A nanobody against a TNase-like protein from Nocardioides

The target is a TNase-like domain-containing protein from Nocardioides sp. Root190, and the sequence shown may be one domain of it. The binder is a nanobody of 116 residues.

Target: MWRLQSRDGQLIAQLIVRSVGMPWIEANVVAGPVWDEHADLLISEFEANERAIETDDWNEADRLYGKVRSVTVLLNPDGIVVPEYLLHTDGTTARWRWHDEPFD

Starting nanobody: EVQLVESGGGLVQAGGSLRLFCAASGFTVSSAEMAWLRQAPGKRREWVALISGSGSTQYADSVKDRFTISRDNAKNTVSLQMNSLKPEDTAIYFCARLLIPDRVLWGQGTQVTVSS

Folding the sequences together gives this model.
């Protein structure tokens, strides 16, 4: 089970994988104890990303993605911190892709 | 400004090989996340191969062990070596650059046709 945590180690969400495609892993979101404290940021990032795909104006999506990365940590099923990831969630489902090394 | 131009497509017999090339301009491929996608007539575009900025690769199950993605930093190109080609591999093949968060830039594509 993948997990999204705050930087201080509190659980934001459990991610219950429903499909593994390339490049995206998709999951159902199970809210953790500190979900409410992070939901607005995560959903705002999702919405900005969807708008950017449609408009090709990426400024807000880039900014919010940076904020998400600054306050979250993704753990794989083995409990190992994922060094680099792009994660989007509407609060019900999530999708992400990840690497062992930073994106460019 | 940023462009991806695919080449190397053509007609090849089943069981044959073909190498596709993607010439990039406006950025360097050396640490970029790059991919090949393909679209067969009447089907949705599908991911074929991906190479990360560090050189890690991923492949669709349907092409694993037959296709190899690589980059040539000196020529600023990415290539796709396609071996043991099947009629099912017939498609337009697109080179793509993946940007964060979800931006994808891709070119016009090159046709690959595999005859039986």
């Amino acid at each position: 089970m993948w997990r999204l945590q705050s930087r201080d180690g509190q659980l934001i969400a459990q991610l219950i994988v429903r499909s593994v495609g390339m490049p995206w892993i998709e999951a159902n979101v199970v809210a953790g104890p500190v979900w409410d404290e992070h939901a607005d940021l995560l959903i705002s990032e999702f919405e900005a990303n969807e708008r950017a795909i449609e408009t090709d104006d990426w400024n807000e999506a880039d900014r919010l993605y940076g904020k998400v990365r600054s306050v979250t940590v993704l753990l794989n099923p083995d409990g190992i911190v994922v060094p680099e990831y792009l994660l989007h969630t509407d609060g019900t489902t999530a999708r992400w892709r990840w690497h062992d090394e930073p994106f460019d | 400004e940023v462009q991806l131009v695919e080449s190397g497509g053509g007609l090849v017999q089943a069981g044959g090989s073909l190498r596709l090339f993607c010439a990039a301009s406006g950025f360097t491929v050396s640490s970029a996340e790059m991919a090949w996608l393909r679209q067969a007539p009447g089907k949705r575009r599908e991911w074929v191969a991906l190479i990360s900025g560090s050189g890690s690769t991923q492949y669709a199950d349907s092409v694993k062990d037959r296709f190899t993605i690589s980059r040539d930093n000196a020529k600023n190109t990415v290539s796709l070596q396609m071996n043991s080609l099947k009629p099912e591999d017939t498609a337009i093949y697109f080179c793509a650059r993946l940007l964060i968060p979800d931006r994808v830039l891709w070119g016009q594509g090159t046709q690959v046709t595999v005859s039986s």

The site on the target spans helices (including N49, W58, A61, D62 and Y65), strands (including H88, R95, R97 and H99) and loops (including M22, P23, W24, D56, F103 and D104). In the starting complex, the nanobody's CDR3 lies against the helices and strands, CDR1 reaches target R97 and H99, and CDR2 and the framework meet the loop around target M22. Numbering runs sequentially along each chain and follows no antibody scheme.

All structures and outcomes here are computed predictions, and none comes from a laboratory measurement. Each variant makes one substitution in the incumbent, the best nanobody so far, and is judged against it.

1. P to M at position 101, in CDR3, is predicted to bind worse. The proline rests against target W58, A61, D62 and Y65, whereas the methionine variant has no reliable modelled placement. A flexible chain may be a poor replacement for a ring that restrains the loop. The starting design remains the incumbent.

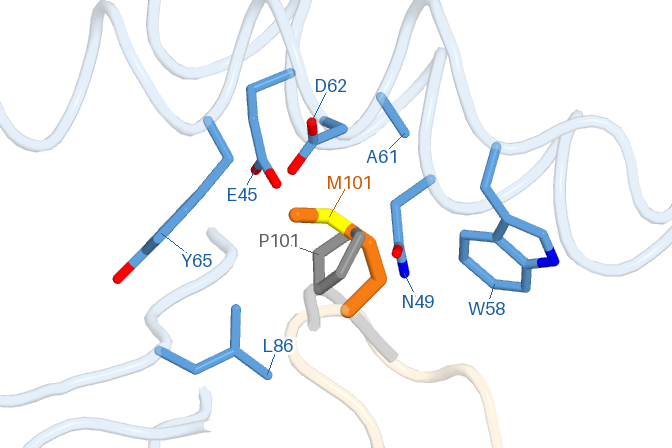
P to M at position 101 near target W58, A61, D62 and Y65, with the old side chain in gray, the new one in orange and target residues in blue. In every panel, a dashed line is a polar contact in that particular model; some don't hold up in repeat predictions, and the text doesn't count them.

2. P to L at position 101 makes the modelled interaction much stronger, and this variant becomes the incumbent. Leucine meets the same target residues as proline, W58, A61, D62 and Y65, so its branched hydrocarbon probably fills the space between them better. Elsewhere, the backbone of binder G53 gains a hydrogen bond to target D104, although that acid also comes close to the like-charged binder E33. Binder L98 loses contact with target R97, and binder I100 with target L86 and F103.

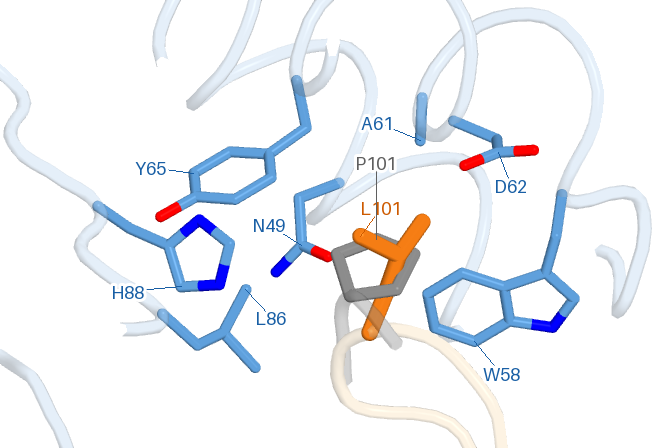
P to L at position 101, with target W58, A61, D62 and Y65.

3. Q to R at position 58, in CDR2, is predicted to be strongly deleterious. Both side chains lie against target M22. The binder gains a salt bridge from its R97 to target D104 and backbone hydrogen bonds to target R97, but binder L50 leaves target P23 and binder G53 loses its bond to target D104. These mixed changes do not readily explain so large a penalty, and glutamine stays.

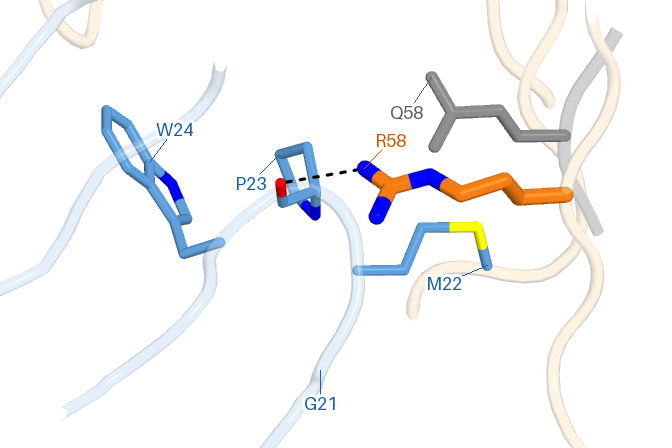
Q to R at position 58, beside target M22, P23 and W24.

4. L to Y at position 101 is predicted to destabilize the complex greatly. Leucine's fit against the target's helical patch gives way to an uncertain binding geometry. A rigid ring with a polar hydroxyl is plausibly too bulky for the space by target W58 and Y65, and leucine is retained.

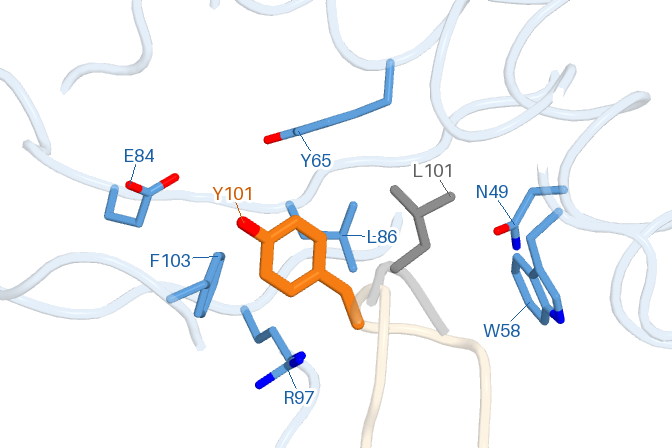
L to Y at position 101, with target W58, Y65, L86 and R97.

5. D to E at position 102, in CDR3, makes the modelled interaction much weaker. The incumbent's aspartate nestles against target W24 and W58, hydrogen-bonds to target N49 and H88, and forms a salt bridge with target R95. Glutamate keeps the charge, yet the variant cannot be placed with confidence. Its extra methylene probably carries the carboxylate past the point where these partners converge.

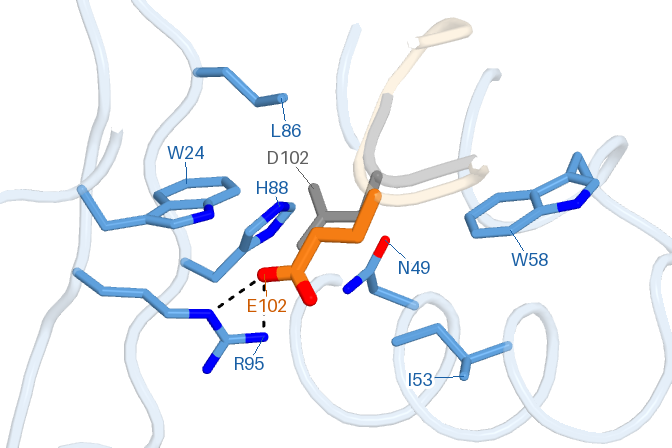
D to E at position 102, among target W24, N49, H88 and R95.

6. With D to N at position 102, the nanobody is predicted to bind much worse. Asparagine is close to aspartate in size, but no dependable arrangement of the complex emerges. A neutral amide cannot form the salt bridge to target R95 and replaces an acceptor with a donor, which suggests that size alone is insufficient here.

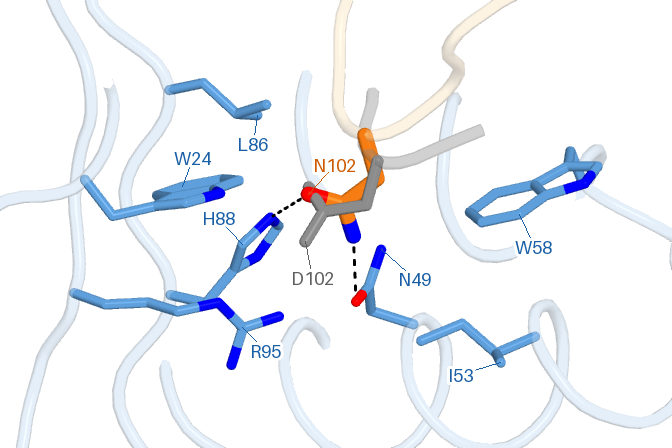
D to N at position 102, with target N49, W58, H88 and R95.

7. D to Y at position 102 is predicted to be highly deleterious. The docking becomes doubtful, so no new contacts can be assigned. Tyrosine removes the charge that pairs with target R95, and its ring is probably too large for the niche that aspartate occupies.

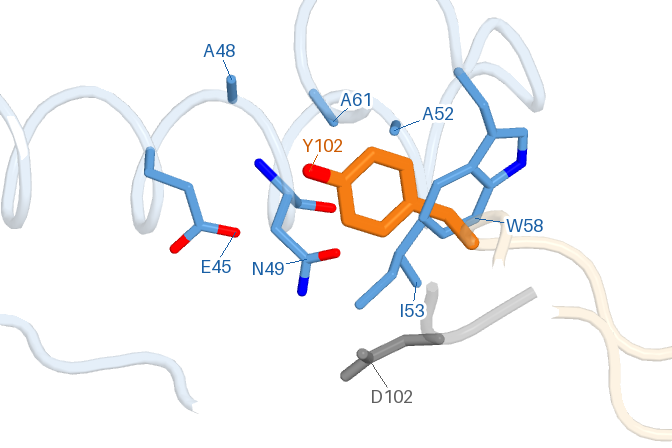
D to Y at position 102, with the variant laid onto the earlier design's pose near target N49, I53 and W58.

8. L to E at position 50, in CDR2, sharply weakens the modelled interaction. Leucine touches target M22 and P23, while the glutamate variant finds no convincing position on the target. A carboxylate would presumably pay to shed water beside these nonpolar residues and get little in return. The incumbent keeps L50.

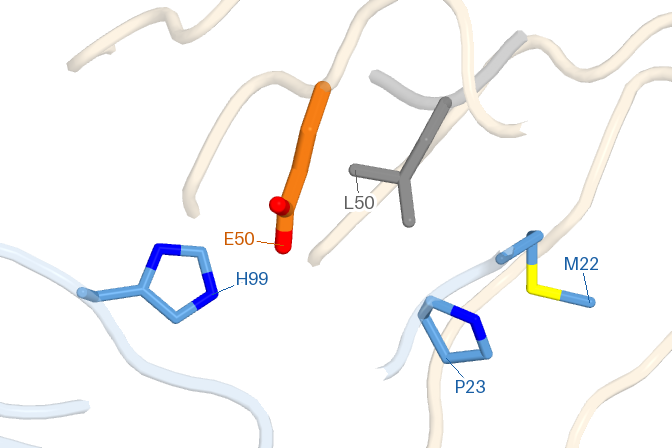
L to E at position 50, near target M22, P23 and H99.

9. D to P at position 102 is predicted to destabilize the complex severely. The mode of binding is left unresolved. Proline cannot reproduce aspartate's polar bonds to target N49, H88 and R95, and it may also distort CDR3. Aspartate is carried forward.

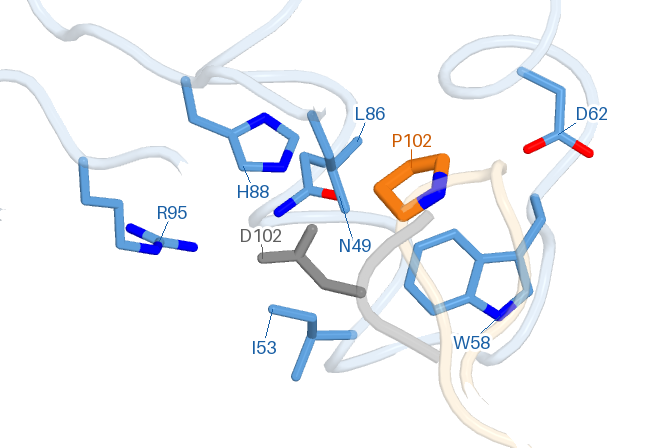
D to P at position 102, with target N49, W58, H88 and R95.

10. S to Y at position 52, in CDR2, is predicted to be beneficial and joins L101 in the incumbent. Serine only grazes target H99 and D104, whereas tyrosine lies against target H99 and F103. The larger ring probably helps by covering aromatic surface that serine leaves open. Binder S56 takes over from binder E33 in hydrogen bonding to target H99, and binder I100 now touches target D62. Target D104 loses both its bond to binder G53 and its close approach to binder E33.

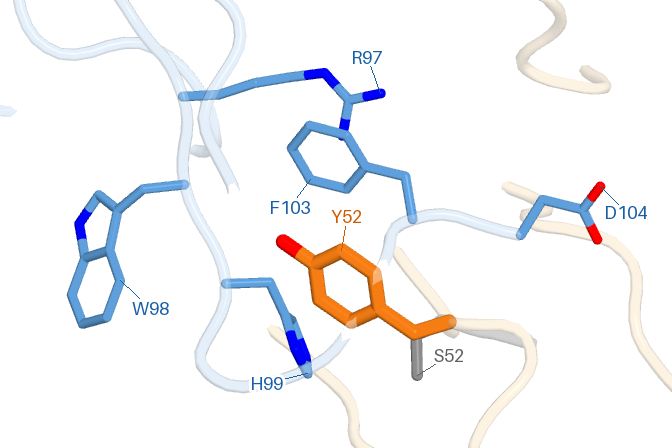
S to Y at position 52, beside target H99, F103 and D104.

11. I to T at position 100, in CDR3, is predicted to bind worse. Isoleucine's packing against target D62 becomes a hydrogen bond from threonine, and binder L50 loses contact with target P23. The new bond may not repay the loss of nonpolar surface, since water can satisfy both partners. Isoleucine stays.

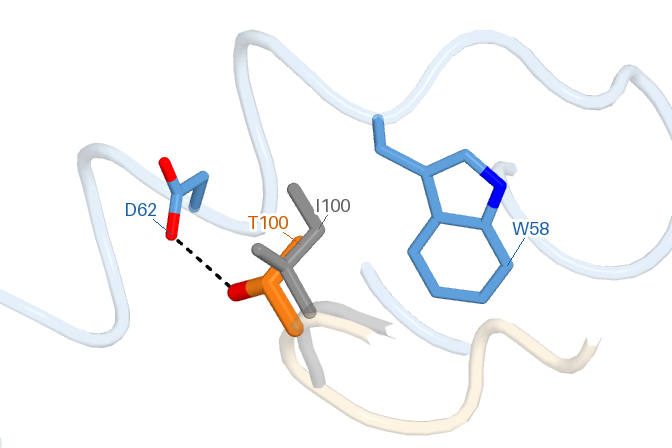
I to T at position 100, with target W58 and D62.

12. After I to Y at position 100, the modelled interaction gets far weaker. Tyrosine contacts target Y65 and L86 in place of D62. Binder E33, R97 and L98 gain contacts with target H99, D104 and P23, respectively, but binder Y52 parts from target F103 and binder S56 loses its hydrogen bond to target H99. Accommodating the ring may shift the nanobody at the expense of CDR2, and the incumbent stands.

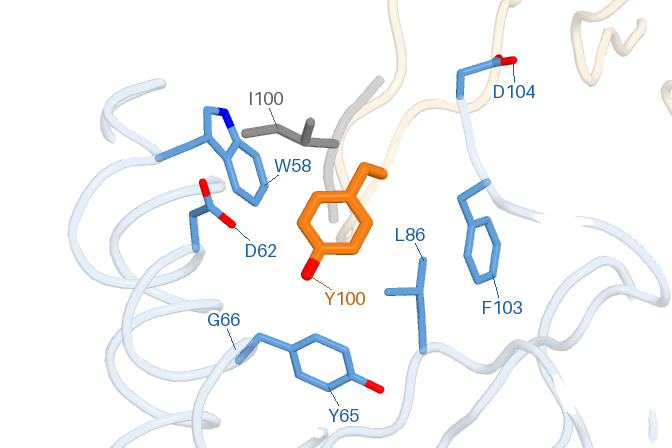
I to Y at position 100, near target D62, Y65, L86 and F103.

13. S to G at position 31, in CDR1, is predicted to stabilize the complex and is carried forward. Either residue makes only glancing contact with target D104, so the benefit appears indirect. Binder E33 now rests against target F103, and binder G53 forms a hydrogen bond with that same residue, backbone to backbone. Glycine's small size or conformational freedom may let the loops settle closer to the target's C-terminal segment.

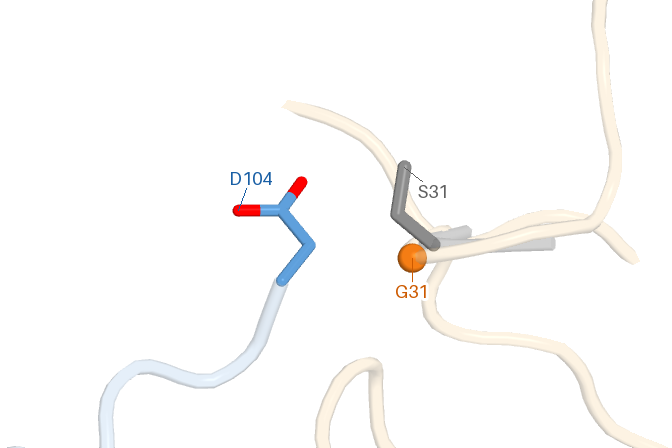
S to G at position 31, beside target D104.

14. L to I at position 101 is predicted to be strongly deleterious. Leucine's contacts with target W58, A61, D62 and Y65 are replaced by no trustworthy interface. Because the two residues are isomers, the likely cause is shape: isoleucine branches next to the backbone, which may crowd the loop or misdirect the side chain.

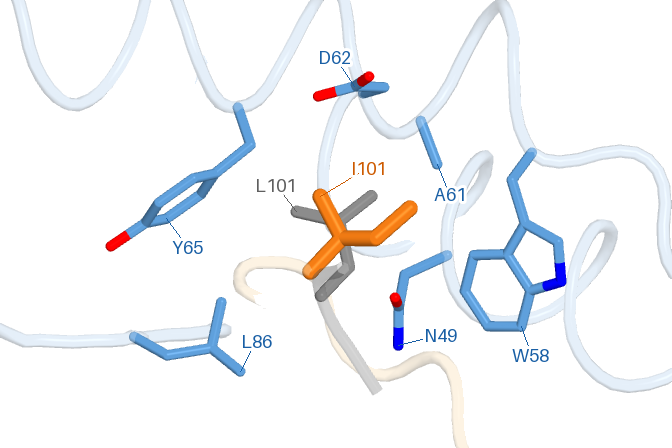
L to I at position 101, with target W58, A61, D62 and Y65.

15. L to F at position 101 gives a nanobody predicted to bind far worse. Its orientation on the target is uncertain, even though leucine's neighbours, target W58 and Y65, could in principle welcome another aromatic group. Phenylalanine lacks tyrosine's hydroxyl, which suggests that the ring itself fits poorly. Leucine remains.

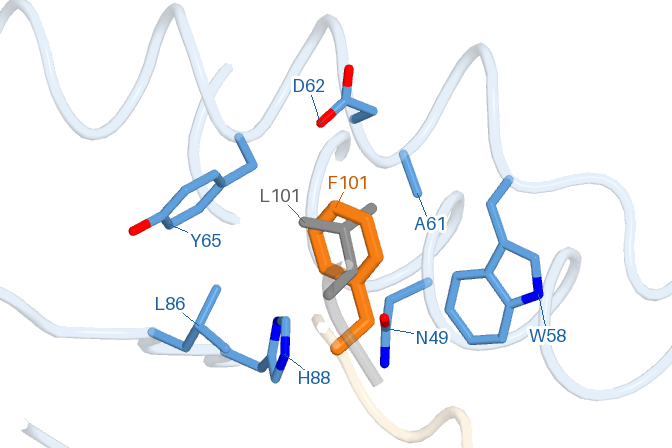
L to F at position 101, among target W58, Y65, L86 and H88.

16. E to Y at position 33, in CDR1, greatly weakens the modelled interaction. Glutamate forms a salt bridge with target R97 and touches target F103, while the tyrosine variant has no well-defined bound position. Loss of the charge pair is a plausible cause, although added bulk may contribute. The incumbent is unchanged.

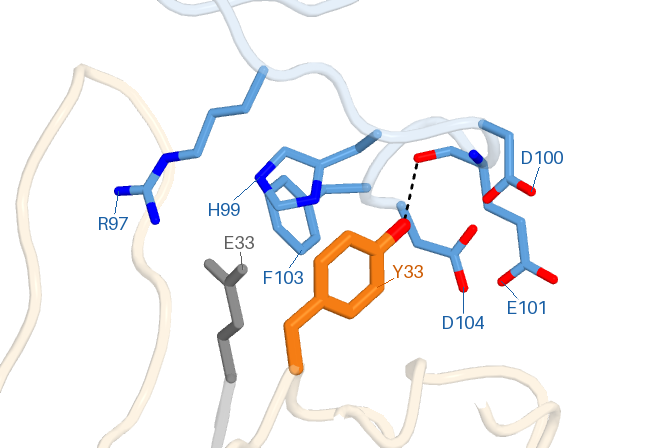
E to Y at position 33, near target R97, H99 and F103.

The best design overall is variant 13, which combines P to L at position 101, S to Y at position 52 and S to G at position 31. It is predicted to bind far better than the starting nanobody.

Final nanobody: EVQLVESGGGLVQAGGSLRLFCAASGFTVSGAEMAWLRQAPGKRREWVALIYGSGSTQYADSVKDRFTISRDNAKNTVSLQMNSLKPEDTAIYFCARLLILDRVLWGQGTQVTVSS

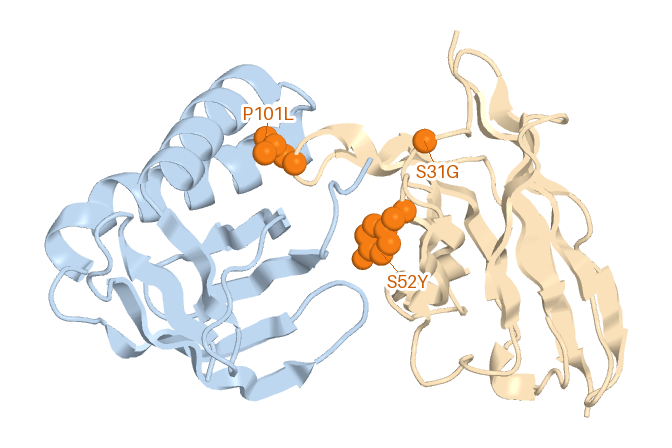
The whole final complex, with the target in pale blue, the binder in pale orange and the side chains that differ from the start as orange spheres.

Against this target, the predictions favor a closely fitted CDR3. Binder position 101 calls for leucine against target W58, A61, D62 and Y65, and position 102 calls for aspartate, whose short, charged side chain reaches target N49, H88 and R95. Isoleucine is preferred at binder position 100. Binder R103 pairs with target D56, and framework W47 lies against target M22 and P23, although no variant tests either.

In the other binder loops, the predictions favor glutamate at 33 opposite target R97, tyrosine at 52 against target H99 and F103, and glycine at 31, with leucine at 50 and glutamine at 58 beside the target's M22 and P23 loop. They disfavor glutamate at 50, arginine at 58, threonine at 100, and aromatic rings at 33, 100, 101 and 102. Even conservative substitutions are best avoided at the core of CDR3, where isoleucine at 101, or glutamate or asparagine at 102, is predicted to weaken binding greatly.